# Antibody substitutions against a Thermoactinomyces FeS cluster biogenesis protein

The target is an FeS cluster biogenesis domain-containing protein from Thermoactinomyces.

Target sequence: MEISDLAAGKLHWLLYQEQQSENHPLGVKIVSLTSGCNSPVYALEITETDPACEQENIKGIPFMWQAGEKEWIQGLKIDYDPVRRKFSLTHQHPPRMPDCPIA

Starting antibody Fv, numbered sequentially along each chain: VH: EVQLVESGGGLVQPGGSLRLSCVASGFIFKYTAMNWVRQAPGKGLEWLSYINSDGSSIYYADSVKGRFTISRDNAKNSMYLQMNSLRAEDTAVYYCVRSPDFKRIRVFVAHFDSWGQGTLVTVSS VL: DIVMTQSPLSLPVTPGEPASISCRSSQSLERYDQDLLDWYLQKPGQSPQLLIYLVDDRASGVPDRFSGSGSGTDFTLKISRVEAEDVGVYYCMQSLGLLTFGQGTRLEIK

This is the structural model for those sequences.
């Protein structure tokens, strides 16, 4: 998984803001919102760290995701457009989703 | 393909009851909040009720509070609306609508919202 | 409750001409530098369908003649060149809290 310096800086700022009002450690959860053979749809969620999730620290950010999703997480690129104030999540080499029948 | 399919609508007399169902597919239902929204004939959209992803937060519009009960069964990818004490003004098409769980801090969501095709409820004596 | 106000409520347009719809919220829709404002189209006899999310992102399959703009409390949907298939009622919706909708703008071919 790759993250740009702009996206990392923005996530650090958002984590810092949220941590001020929370008593438990926070991280960035990558949430897949689709299932089966549908195209991946993601969310980035600031939430408390969960020992049941797989975790990776990238540019000082504690990322986490549901166990078993590492293959498609590895190919993810995270960027931030400061003019539009939006993240973008893209795959350079999208993996085949788990349990998807061969076409 | 993301799909939301409502069912359980029909004709009912004032004071009667109906239970609407919404079955979801194509997305991870337990990670989303769900809503009921209705549209009376020739009118705009009216939000009715919200249930968050694990069912811990539930809200109702004042127009239905005390008469309608939202619930979900994440094992069946289903949401329900129990409608009691129905009135003529409850006549509408009822939609299930997924939405972000606003109690969660989501700083990015790719294309998220989806609506069902609706189920008609007619309350007439 | 966040009140959403649309204008105009009725919008007759000649095919090929541009159209513009305004949506104003009673409070800022900004959270974490994002404005939680979406646009829907309800074509005759159909359920509402998402056009634009997060102010200016087009949903899958939405033509690039549709664009959104705005921030805070003032938002605009533009259609650069209206086609006959664009007829219907346009709604803005906020998701900062419990969902609320504008009154709808009926776009018609004149």

Every structure and binding outcome described here was computed, and none was measured.

## 1. Heavy F102L + I105R + H111P

With heavy F102L + I105R + H111P, all in CDR-H3, predicted affinity was much higher than for the starting design. Heavy I105 had rested against target E18 and I46, with a backbone hydrogen bond to I46. Arginine kept these contacts and added salt bridges to target E18 and E22, a plausible source of the gain. Neither heavy L102 nor P111 consistently touched the target. This mutant became the incumbent.

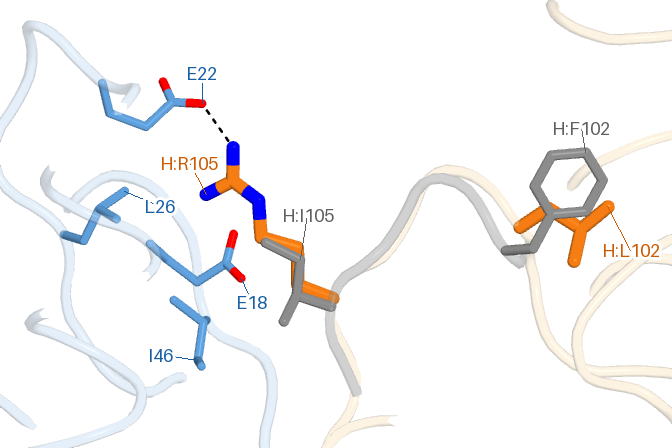
Heavy I105R and F102L near target E18, E22 and I46, with old side chains in gray, new ones in orange and target residues in blue. Each close-up shows one of several predicted models, with close polar atoms joined by dashes; the description keeps to bonds found in a majority of the models.

## 2. Heavy R105I

Reverting one substitution, heavy R105I, reduced predicted binding. Isoleucine preserved the backbone bond to target I46 and the contact with E18, but both glutamates lost their salt bridges. This isolated the value of the arginine, which probably suits the site because its long stem can lie against I46 while its charged tip reaches the acids.

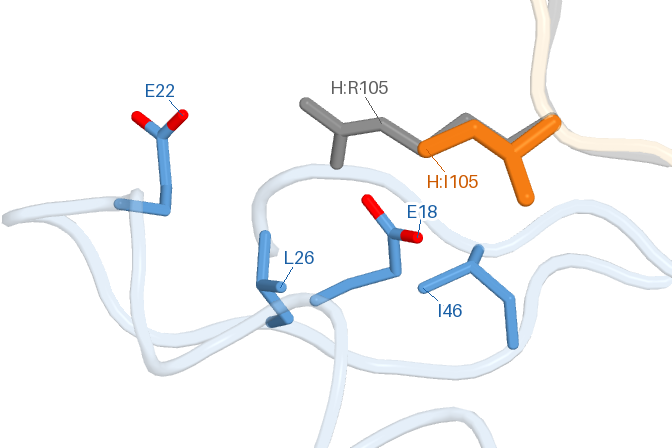
Heavy R105I with target E18, E22 and I46.

## 3. Heavy F108W + light E30D + light D57R

The mutant heavy F108W + light E30D + light D57R came out far behind in the prediction, and it adopted a different pose. Heavy W108 extended its contact from target A43 to L44 and E45. In CDR-L1, the shorter light D30 lost the salt bridge to target R85. In CDR-L2, light R57 gave up salt bridges to target R84 and K86, lying instead against V41 and bonding to the Y42 backbone. Reversing a charge beside that basic patch may have displaced the antibody, though no substitution was isolated.

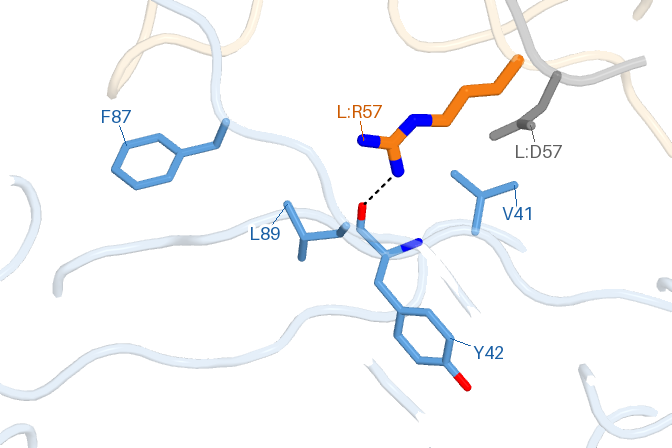
Light D57R near target V41 and Y42, with the old binder laid onto the new pose.

## 4. Heavy R104N + R105L + F108P

Predicted binding fell sharply with heavy R104N + R105L + F108P. The mutant could not be placed reliably, so its contacts were unknown. In the incumbent, heavy R104 paired with target E45, heavy R105 with E18 and E22, and heavy F108 lay against A43. Removing both charges probably hurt, and proline may have distorted CDR-H3 where it runs along a target strand.

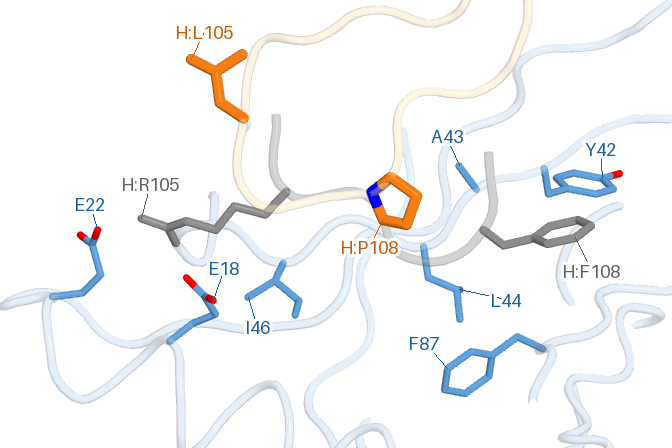
Heavy R105L and F108P laid onto the earlier design's pose, near target E18, E22, A43 and I46.

## 5. Heavy F27D + I28R

In CDR-H1, heavy F27D + I28R left predicted binding essentially unchanged. Heavy position 27 only grazed the target with either residue. Heavy I28 had touched target S32, whereas arginine stretched along S32 to S35, bonded to the T34 backbone and formed a salt bridge with E69. These additions brought no net benefit, perhaps because exposed polar contacts must compete with water.

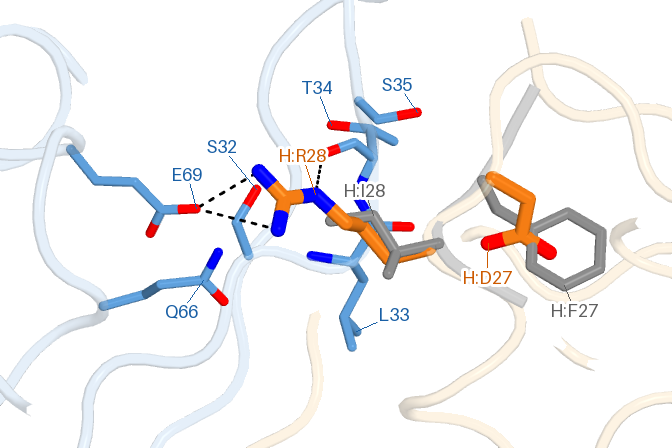
Heavy I28R and F27D beside target S32 to S35 and E69.

## 6. Heavy Y31K

Heavy Y31K came out level with the incumbent in the prediction. Like the tyrosine, lysine lay against target V31, and it also reached L33 and hydrogen-bonded to the S32 backbone. An aromatic ring therefore seemed dispensable at this CDR-H1 position.

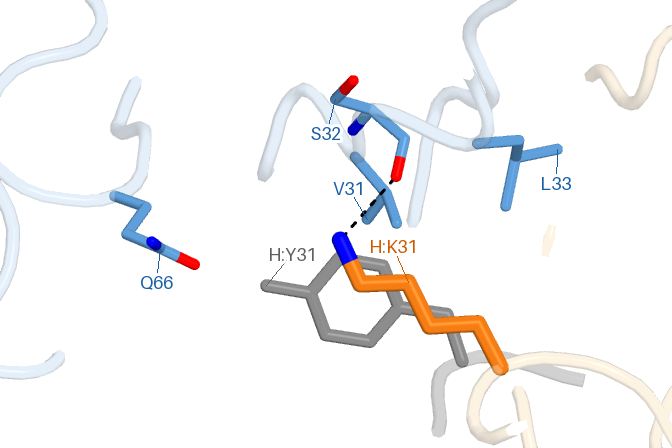
Heavy Y31K with target V31, S32 and L33.

## 7. Heavy Y31F + heavy P111S + light L54S

Predicted affinity was lower for heavy Y31F + heavy P111S + light L54S. Locally, little changed: heavy F31 still met target V31, heavy S111 made no lasting contact, and light S54 kept the backbone bond to target K86. Elsewhere, heavy F108 gained packing and a backbone bond with target L44, and light D33 settled against target R85, but heavy V107 lost target F87. Replacing the rigid proline may have let CDR-H3 shift, although the contacts did not identify a cause.

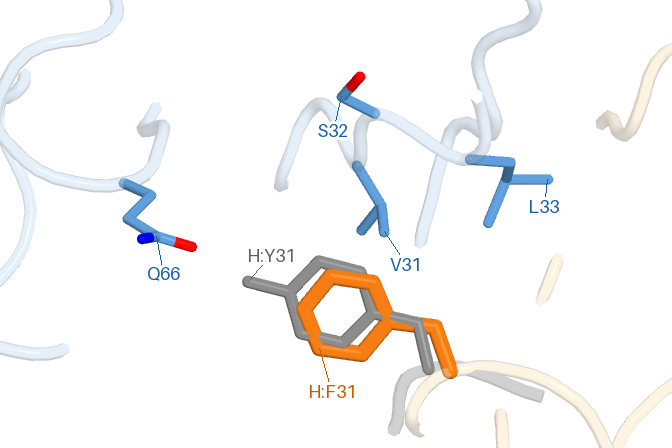
Heavy Y31F with target V31, S32, L33 and Q66.

## 8. Heavy V107A + light L54R

Heavy V107A + light L54R was expected to reduce affinity greatly. Heavy V107 had bonded to the backbone of target L44 and nestled against F87, whereas alanine only skimmed L44 to I46. Heavy F112 also lost target L33. Light R54 kept its backbone bond to target K86. Alanine was probably too small for its hydrophobic site, but a new positive charge near K86 could have contributed too.

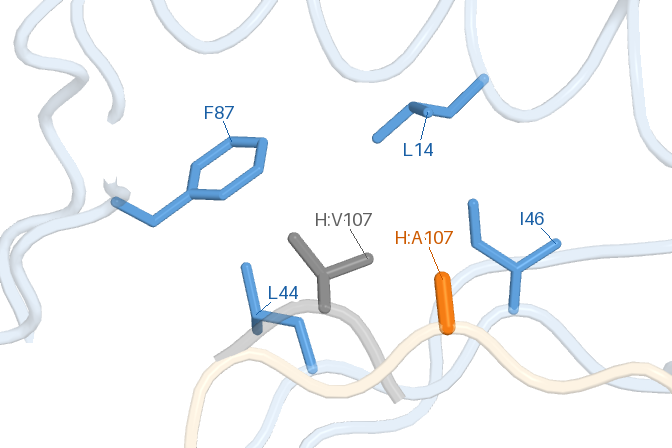
Heavy V107A among target L14, L44, I46 and F87.

## 9. Heavy G26S + light S60N

The prediction showed no real change for heavy G26S + light S60N. Heavy position 26 brushed target T34 and S35 as either glycine or serine, and light position 60 made no regular contact. Such peripheral sites apparently tolerated small polar side chains.

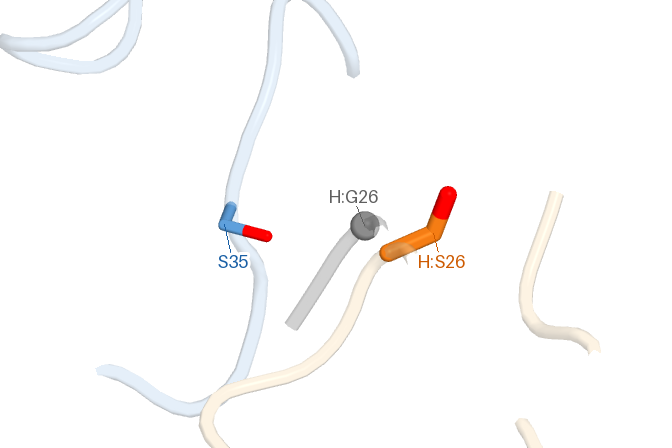
Heavy G26S beside target S35.

## 10. Heavy P111Y + light Y53F + light D57N

Heavy P111Y + light Y53F + light D57N lowered predicted affinity substantially. Heavy Y111 gained contact with target L33, but heavy F112 lost it, and heavy V107 lost target F87. Light F53, in the framework, dropped a marginal contact with target K86, and light L54 lost its backbone bond there. Neutral light N57 offered only a hydrogen bond to target R84 in place of salt bridges to R84 and K86. As in mutant 3, removing this acid accompanied a large setback, though again alongside other substitutions.

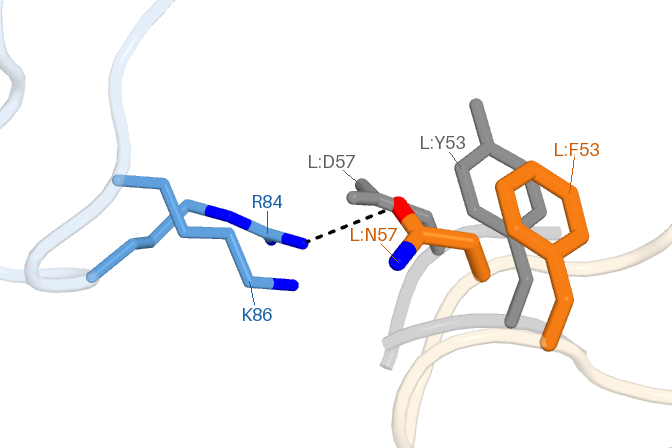
Light D57N and Y53F with target R84 and K86.

## 11. Heavy V107I

Predicted binding improved with heavy V107I. Isoleucine retained the backbone bond to target L44 and the contact with F87, while light Y32 lost a hydrogen bond to target E18. No new contact explained the gain. The extra methylene may have filled the hydrophobic site more completely, which would also fit the result with alanine. This mutant became the incumbent.

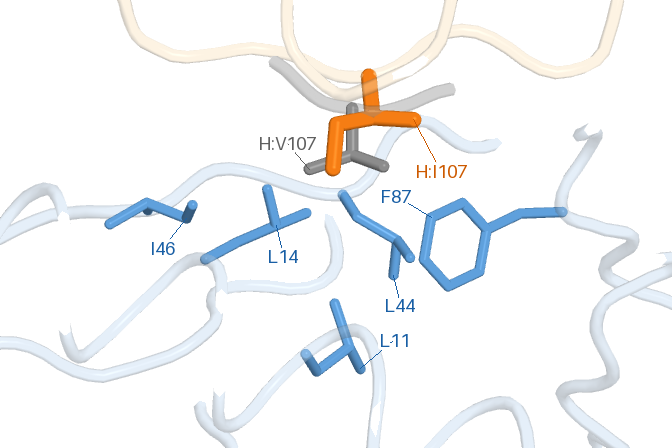
Heavy V107I among target L11, L14, L44, I46 and F87.

## 12. Heavy F112I

Heavy F112I made little difference to predicted affinity. The phenylalanine in CDR-H3 had leaned on target L33, which the smaller isoleucine scarcely reached. Close packing from this position therefore seemed to contribute little.

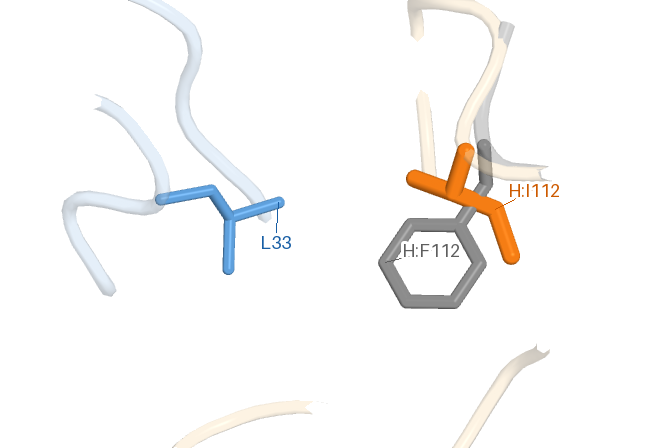
Heavy F112I beside target L33.

## 13. Heavy G26A + heavy R105Y + light D35E

Heavy G26A + heavy R105Y + light D35E came out behind in the prediction. Heavy A26 remained peripheral, and light E35 preserved the salt bridge to target R85. Heavy Y105, however, lost the salt bridges to target E18 and E22 and the backbone bond to I46. Among its neighbours, heavy R104 packed less against target E45, while heavy R106 gained target A43 and light Y32 gained target I46. Given mutant 2, losing the arginine was the likeliest cause.

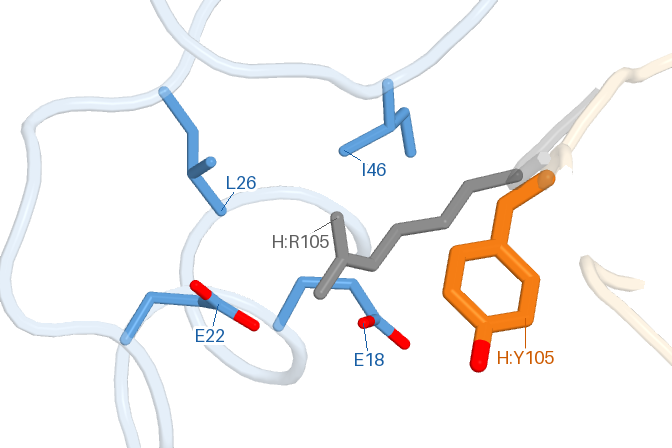
Heavy R105Y with target E18, E22 and I46.

## 14. Heavy R106I + light E30Y

Predicted binding held steady with heavy R106I + light E30Y. Each substitution gave up a salt bridge but kept touching its partner: heavy I106 lay against target E45, and light Y30 against target R85. Light D33 gained packing with target Y80, while heavy F108 lost target A43 and light Y32 lost target L14. The bridges may have been redundant, since heavy R104 also paired with E45 and light D35 with R85.

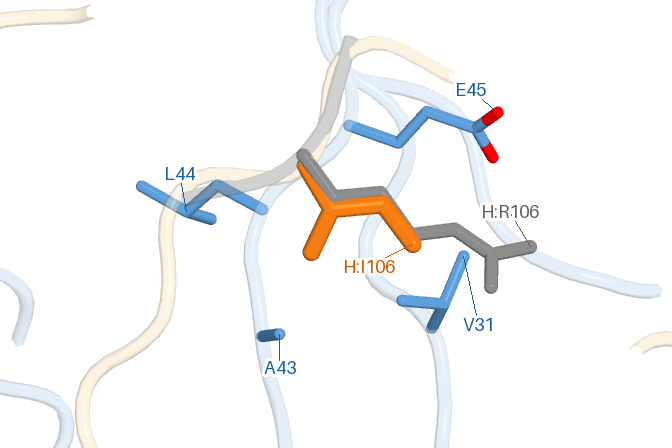
Heavy R106I with target A43, L44 and E45.

## 15. Light Y32L + D33N

In CDR-L1, light Y32L + D33N was expected to enhance affinity. Light L32 kept the tyrosine's contact with target E18 but no longer reached L14. Light N33 exchanged the aspartate's salt bridge to target K10 for a hydrogen bond, retained a bond to Y80 and lost the backbone bond to R85. These losses did not explain the gain. A smaller side chain may have fitted the target helix better, or a neutral amide may have been easier to bury. The pair was carried forward as the incumbent.

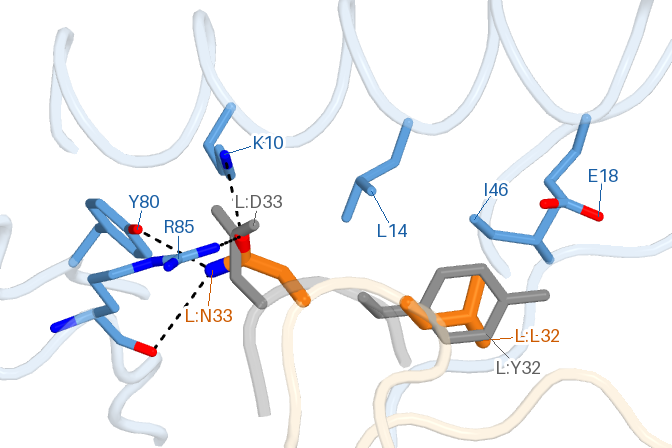
Light D33N and Y32L with target K10, L14, E18, Y80 and R85.

## 16. Heavy R106Y

With heavy R106Y, predicted affinity was about the same. Tyrosine lay against target E45 without the salt bridge. Heavy R98, I107 and V109 gained contacts with target L33, I46 and S88, respectively, while heavy I28 lost its backbone bond to target L33 and heavy F108 lost target L33 and A43. As in mutant 14, the charge at heavy position 106 appeared optional.

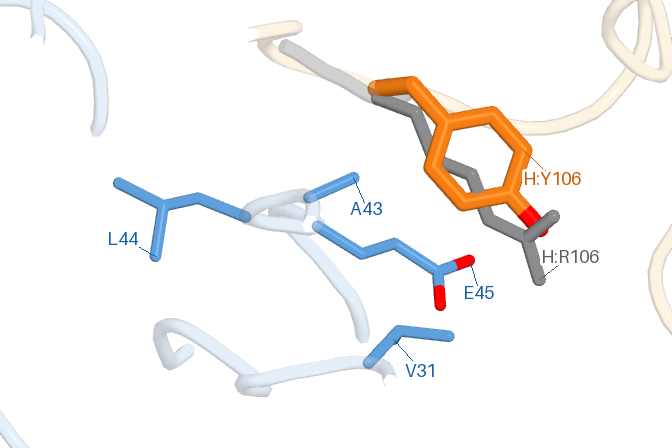
Heavy R106Y with target A43, L44 and E45.

## The final design and what the target favors

Mutant 15 was the best overall, carrying heavy F102L + I105R + V107I + H111P and light Y32L + D33N. Its predicted affinity was far higher than that of the starting design, and its interface was modelled with confidence.

Final sequence: VH: EVQLVESGGGLVQPGGSLRLSCVASGFIFKYTAMNWVRQAPGKGLEWLSYINSDGSSIYYADSVKGRFTISRDNAKNSMYLQMNSLRAEDTAVYYCVRSPDLKRRRIFVAPFDSWGQGTLVTVSS VL: DIVMTQSPLSLPVTPGEPASISCRSSQSLERLNQDLLDWYLQKPGQSPQLLIYLVDDRASGVPDRFSGSGSGTDFTLKISRVEAEDVGVYYCMQSLGLLTFGQGTRLEIK

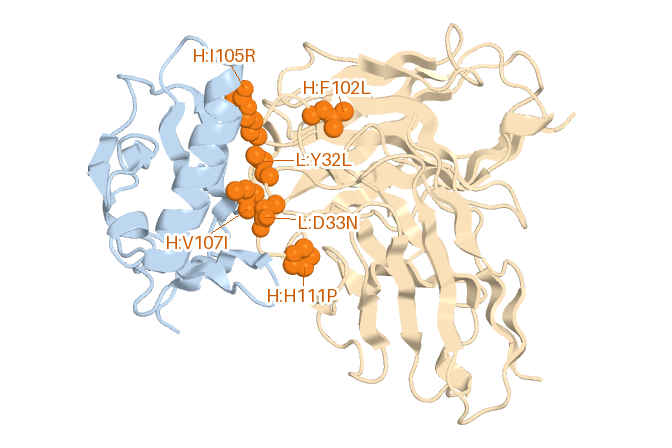
The final complex, with the target in pale blue, the binder in pale orange and side chains that differ from the start as orange spheres.

The predictions favored a CDR-H3 whose backbone paired with the target strand at L44 and I46. The clearest side-chain preferences were arginine at heavy 105, reaching target E18 and E22, and isoleucine at heavy 107, against target F87. Heavy R104 paired with target E45, and heavy V109 covered target F87 and L89.

On the light chain, the favored designs kept acidic D56 and D57 facing target R84 and K86. Leucine at light 32 and asparagine at light 33, tested only together, suited the surface around target E18, K10 and Y80. Heavy 26 to 28, 31, 106 and 112, and light 30 and 60, accepted some substitutions without predicted gain.

The predictions argued most directly against replacing heavy R105. On the weaker evidence of combined substitutions, they also disfavored shrinking heavy 107, removing the negative charge at light 57, putting tryptophan or proline at heavy 108, and replacing heavy P111.